The target was dihydroorotate dehydrogenase from Gammaproteobacteria.

Target sequence: MQVPLLVVCSCPDQSTGIKIAEALVTANVAACVTVQGSTATSVYRWNDKIEHATEAILLIKTTERRYPELEHLIQNLHPYQVPEIIALPITMGLNDYLSWVEKCTNSTN

Starting minibinder: SLKARLRREIARNKRLIAMNERKIVYNKALLKKVKGIIDALPKDDDDAMRPWKLKYIIVDLYIDKARYQRRRAKKARAEYKAELAAQ

Structure prediction before any mutation:
């Protein structure tokens, strides 16, 4: 069984997030993408200033095998130069769900 | 000098605005063409349809990306111009 991943990605708005989610699922590089609400606030330091950004959050379910392709596709589509893309291994989950994630991401594009 | 740096940043952002405007024009024309191809395909042929639906989403996102980058460049240029005027 491939290592399943939860990938977190921030987007400038919900519309962008939904379009990226559709591209990832349509390309079979993700099984499911949840686009969480449009009112997340990111707080970070940039050029010695504390900045605030309103963002949408993508929760992407995929596998280790497809991650490089997923990362590349997001980078090409994302409006930021350095988008937030981080992956966490899914160490435990419902077996039928994780098997479904692997099945969805094993399909040829 | 500071003034010279500000002028370089103003010019750089002017070029970024123009580049992204060209991307928007190009990709809007491409989106219309891809839409026409999708509309001409049998709706029940998922294998033929999938790559064109993906292309449509990608081109639409390129438009959104170019609009975002143009907005950022316009804001930056305005800020540098205001800073230059204050010198």
């Amino acid at each position: 069984m491939q290592v399943p991943l939860l990938v977190v990605c921030s987007c400038p708005d919900q519309s962008t997030g939904i379009k990226i989610a559709e591209a990832l699922v349509t390309a079979n590089v993700a099984a499911c993408v949840t686009v969480q609400g449009s009112t997340a606030t990111s707080v970070y330091r940039w050029n010695d200033k504390i900045e605030h950004a309103t963002e949408a959050i993508l929760l992407i379910k995929t596998t280790e095998r497809r991650y490089p392709e997923l990362e590349h596709l997001i980078q090409n589509l994302h409006p930021y130069q350095v988008p937030e893309i981080i992956a966490l291994p899914i160490t435990m989950g419902l077996n039928d769900y994780l098997s479904w994630v692997e099945k969805c991401t094993n399909s040829t594009n | 000098s500071l003034k010279a740096r500000l002028r370089r940043e103003i010019a750089r952002n002017k070029r970024l605005i123009a580049m992204n405007e060209r991307k928007i024009v190009y990709n809007k024309a491409l989106l219309k063409k891809v839409k026409g191809i999708i509309d001409a395909l049998p709706k029940d042929d998922d294998d033929a349809m999938r790559p064109w639906k993906l292309k449509y989403i990608i081109v639409d996102l390129y438009i959104d990306k170019a609009r975002y980058q143009r907005r950022r460049a316009k804001k930056a240029r305005a800020e540098y111009k205001a800073e230059l005027a204050a010198q």

All structures and outcomes here were predicted by a model, not measured, and real binding may differ.

## R50K, L61A and D64Y

All three swaps were on the binder's second helix. R50 grazed the target's T26, L61 lay against its K19, I20 and L77, and D64 formed a salt bridge with its K19. The mutant was predicted to outperform the starting design, and all three swaps were kept.

K50 hydrogen-bonded to the target's N28, and A61 still touched its K19 and L77. Y64 traded the salt bridge for a hydrogen bond to the target's D13 and contact with D13, S15, T16 and K19. A smaller residue at 61 may have let the helix settle differently, but no swap could be credited alone.

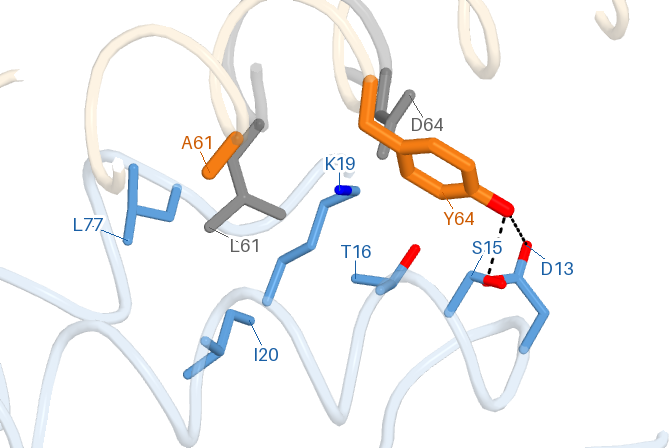
D64Y and L61A near target D13, S15, T16, K19, I20 and L77, with old side chains gray, new ones orange and target residues blue. In every panel, a dashed line is a polar contact in that particular model; only those that persist from model to model count as bonds in the text.

## Y62F

The binder's Y62 rested on the target's N76 and L77. Predicted affinity after Y62F was essentially unchanged, so the swap was dropped. Phenylalanine touched the same residues, suggesting that the tyrosine hydroxyl added little.

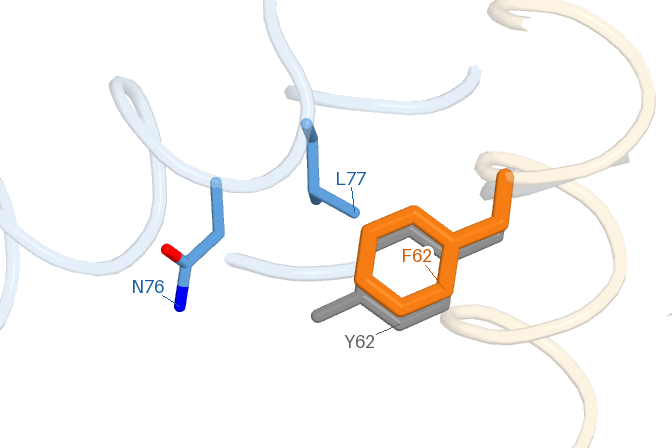
Y62F beside target N76 and L77.

## Y68P

The binder's Y68 lay against the target's loop residues P12 and P79. The Y68P mutant looked like a large step backward in predicted binding, and the model could not place it reliably. Proline removes a ring suited to those target prolines and also disrupts helices, so either effect could have been responsible.

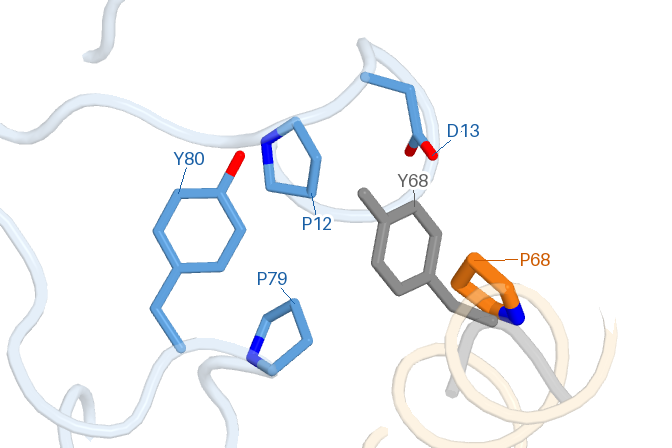
Y68P, laid onto the earlier design's pose, with target P12, D13, P79 and Y80.

## Y62L

The binder's Y62 still touched the target's N76 and L77. Swapping in leucine was expected to make a stronger binder, and this became the best design so far. L62 touched only L77 on the target. Since phenylalanine had made no difference, a smaller aliphatic side chain probably suited that leucine better than a ring did.

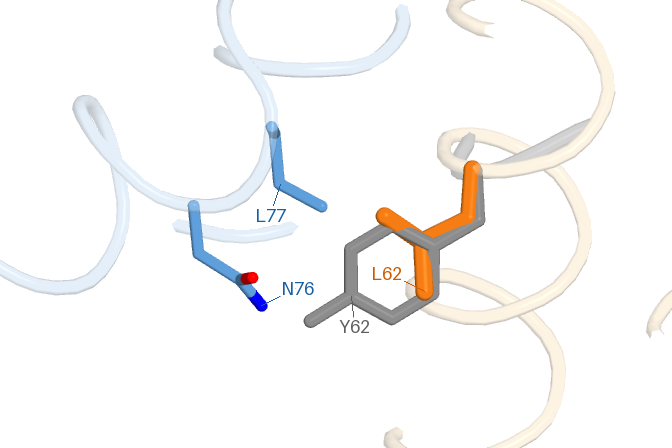
Y62L beside target N76 and L77.

## K74R

The binder's K74 had no lasting contact with the target. The K74R mutant was modelled as about as good a binder as the best design so far, and was not kept. Arginine preserved the charge and also stayed clear of the target.

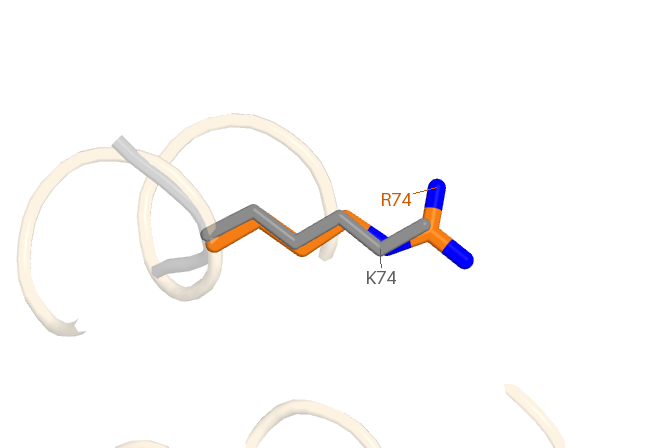
K74R, with no target residue close enough to be drawn.

## L54V, K65S and Y68R

The binder's L54 sat on the target's T26 and A27, and its Y68 on the target's P12, P79 and Y80. Its K65 hydrogen-bonded to the target backbone at N76 and H78 while lying along L77, H78 and P79. This mutant's predicted binding fell far below that of the best design so far.

No dependable binding mode emerged. Serine is probably too short to replace lysine's backbone bonds, valine has less reach than leucine, and arginine lacks an aromatic ring. Their separate costs were unknown.

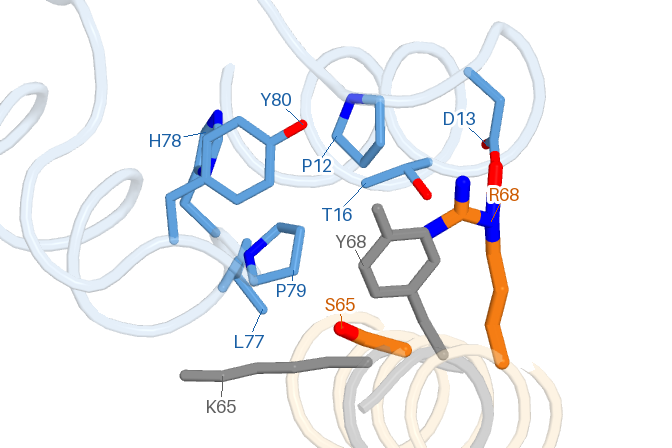
K65S and Y68R near target P12, L77, H78, P79 and Y80.

## A61D

The binder's A61 was tucked against the target's K19 and L77. Computed affinity after A61D was sharply reduced, and the complex became uncertain. Although a target lysine was nearby, burying a carboxylate against a leucine likely cost more than any charge pairing could repay.

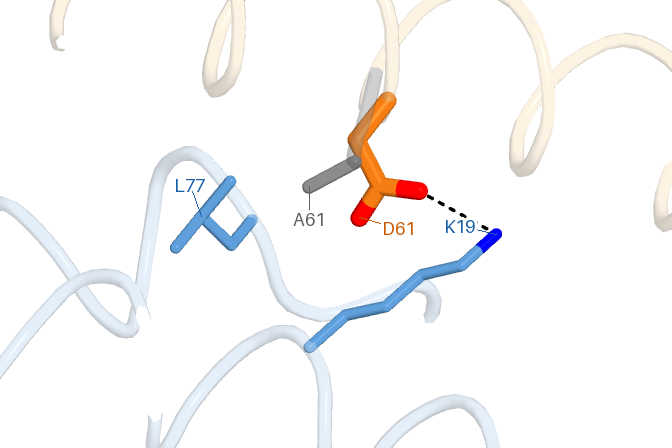
A61D beside target K19 and L77.

## K50R, I57L and L62Y

The binder's K50 hydrogen-bonded to the target's N28 and the backbone of its N109. I57 covered the target's E22, A23 and T26, and L62 touched its L77. In the prediction, this mutant looked like a step backward, so it was discarded.

R50 only brushed the target, without the hydrogen bonds, and L57 lost contact with the target's A23. Y62 again met the target's N76 and L77. Undoing the favorable Y62L swap probably explained some of the decline, though the other swaps may have contributed.

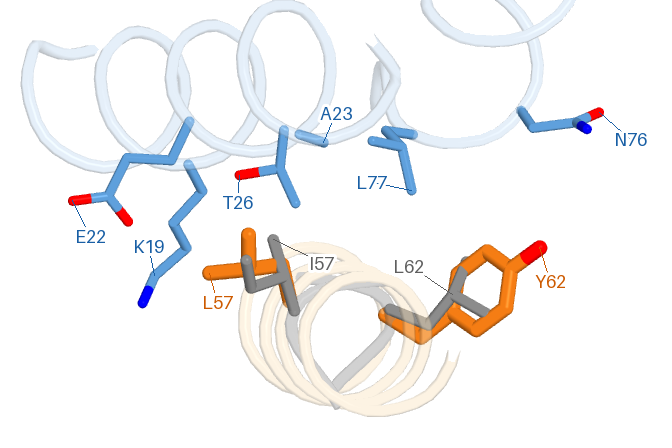
I57L and L62Y near target E22, A23, T26, N76 and L77.

## A61F

The binder's A61 offered only a methyl group to the target's K19 and L77. Swapping in phenylalanine was predicted to leave a much weaker binder, with no trustworthy placement on the target. The site had accommodated leucine in the starting design, but a rigid ring was probably too bulky.

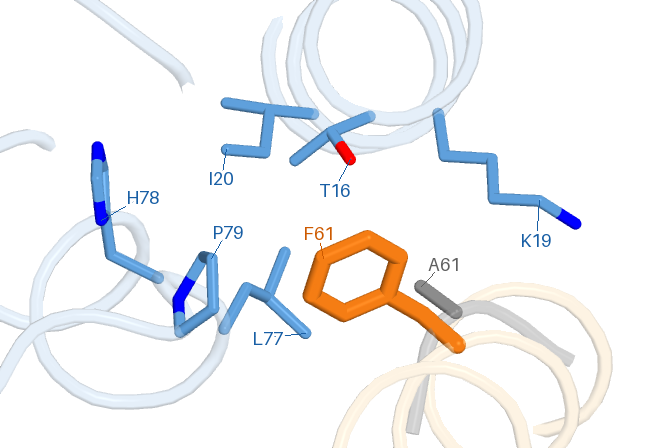
A61F among target T16, K19, I20, L77, H78 and P79.

## L54N, I58T and L62Y

The binder's L54 contacted the target's T26 and A27, I58 its L73, and L62 its L77. The mutant was computed to be a far worse binder than the best design so far, and its position on the target was unresolved. Polar side chains at 54 and 58 likely spoiled a mostly hydrophobic patch, but the return of tyrosine at 62 confounded that reading.

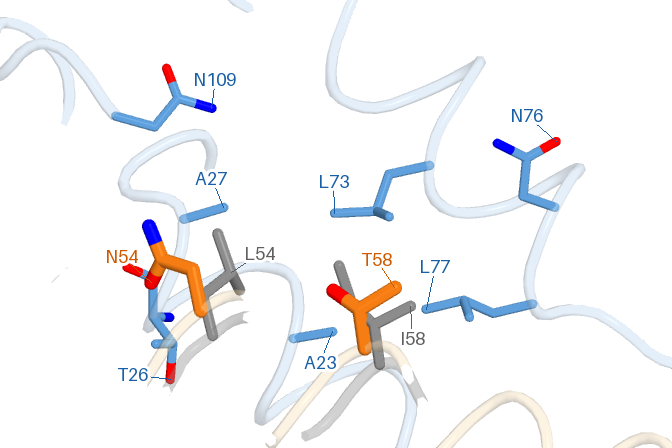
L54N and I58T near target A23, T26, A27, L73 and L77.

## R72A

The binder's R72 just reached the target's Y80. Predicted binding of the R72A mutant roughly paralleled the best design so far, and arginine stayed. Alanine made no persistent contact, and the binder's A61 and Y64 lost touch with the target's K19 and T16, respectively. The arginine apparently contributed little.

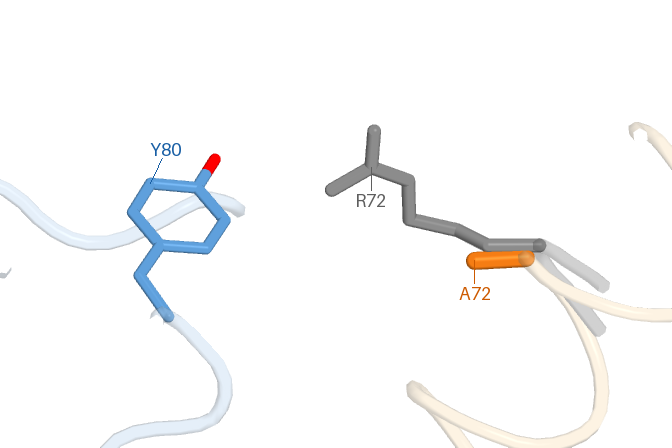
R72A near target Y80.

## Y64T

The binder's Y64 lay across the target's S15, T16 and K19. Modelled affinity after Y64T was about the same, so tyrosine was retained. T64 touched the target's T16 and hydrogen-bonded to its K19, which the binder's D60 now also lay against. These contacts may have offset the lost ring, which was evidently not essential.

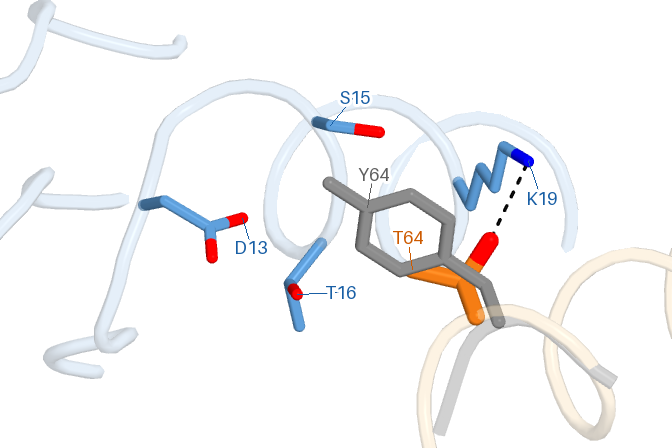
Y64T near target D13, S15, T16 and K19.

## Q69L

The binder's Q69 touched the target's P79 and hydrogen-bonded to its backbone. The Q69L mutant looked like an improvement in predicted binding and became the best design so far. Leucine gave up the hydrogen bond but stayed against the proline. A nonpolar partner for that ring was plausibly worth more than a bond that water could also supply.

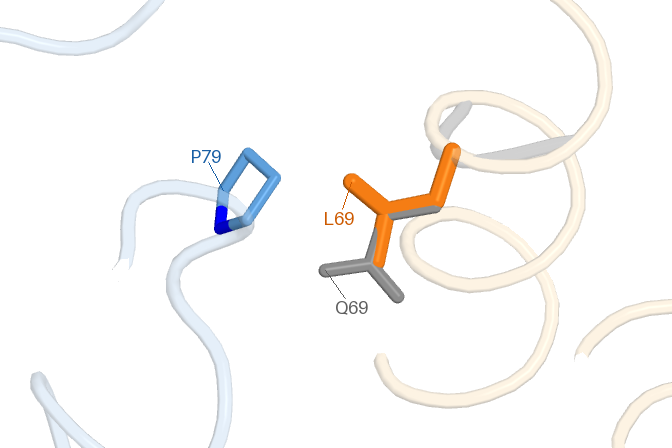
Q69L beside target P79.

## K50A, K65V and Y68Q

The binder's K50 hydrogen-bonded to the target's N28, K65 to its backbone at N76 and H78, and Y68 covered its P12 and P79. Together these swaps were expected to leave a far weaker binder, and the model found no convincing complex.

Alanine and valine side chains cannot make the lysines' hydrogen bonds, and glutamine offers prolines little nonpolar surface. This echoed the earlier loss when 65 and 68 changed together, without isolating either.

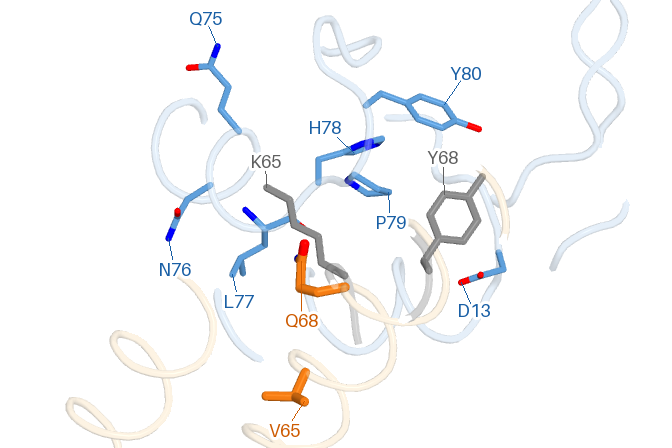
K65V and Y68Q, laid onto the earlier design's pose, near target N76, L77, H78, P79 and Y80.

## I58F

The binder's I58 rested on the target's L73. The I58F mutant was predicted to be a much worse binder than the best design so far.

F58 touched the target's A23 as well as L73, and the binder's R71 gained a salt bridge to the target's D13. However, the binder's Y64 lost its hold on that aspartate, and A61 lost contact with the target's K19. The ring may have wedged between the target's helices and shifted the binder.

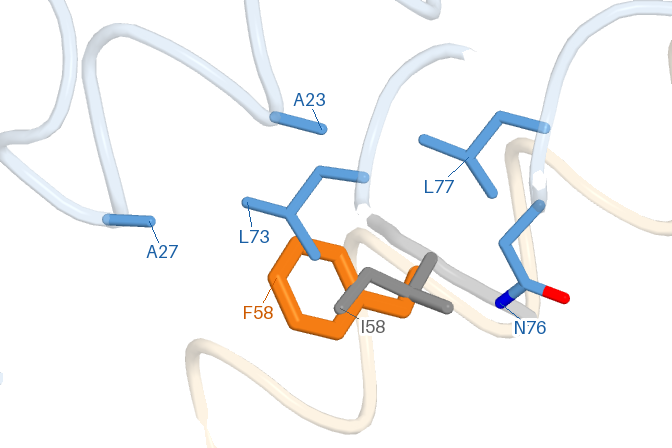
I58F among target A23, A27, L73, N76 and L77.

## R72K

The binder's R72 skimmed the target's P79 and Y80. The R72K mutant's predicted binding was on a par with the best design so far, and the swap was not adopted. Lysine, like alanine, made no regular contact, again suggesting that this position mattered little.

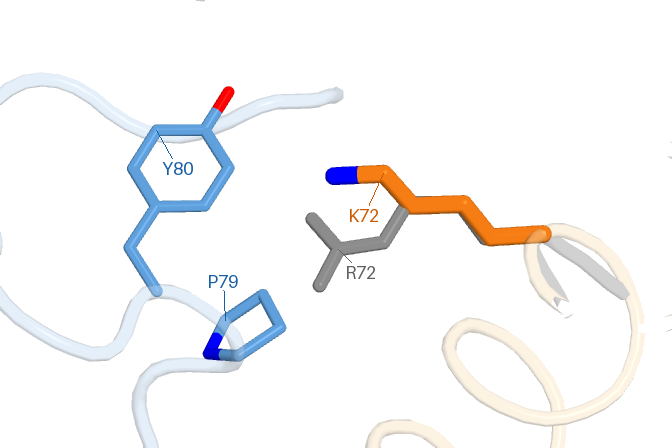
R72K near target P79 and Y80.

## What the predictions favored

The best design overall carried R50K, L61A, Y62L, D64Y and Q69L. It was predicted to bind far better than the start, with a confidently modelled interface.

Final sequence: SLKARLRREIARNKRLIAMNERKIVYNKALLKKVKGIIDALPKDDDDAMKPWKLKYIIVDALIYKARYLRRRAKKARAEYKAELAAQ

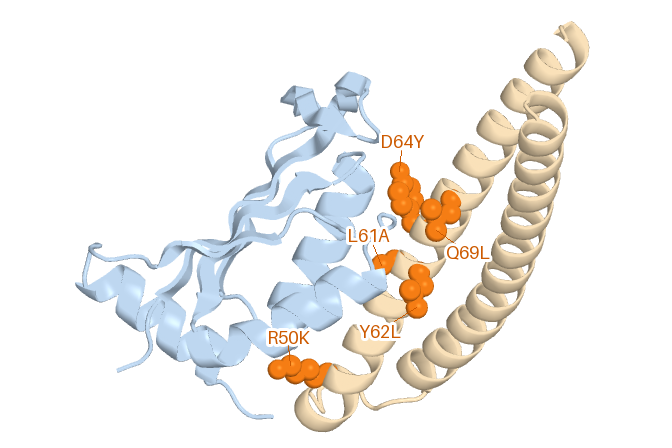
The final complex, with the target pale blue, the binder pale orange and the side chains that differ from the start as orange spheres.

The predictions favored a single binder helix with aliphatic side chains facing the target's helices. Binder L54 and I57 covered the target's E22, A23, T26 and A27, while I58 and L62 met its L73 and L77. Binder position 61 suited a small nonpolar residue, and leucine at 69 suited the target's P79.

The favored designs also kept binder K65 bonded to the target backbone and Y68 against the target's prolines, although K65 was never changed alone. At the edges, binder K50 reached the target's N28, and D60 paired with its K19. Binder position 64 accepted tyrosine or threonine, while 72 and 74 were indifferent to the swaps tried.

The predictions argued against aromatic rings at binder positions 58, 61 and 62, aspartate at 61 and proline at 68. On the less direct evidence of combined swaps, they also disfavored polar residues at 54 and 58, and replacing K65 and Y68 together.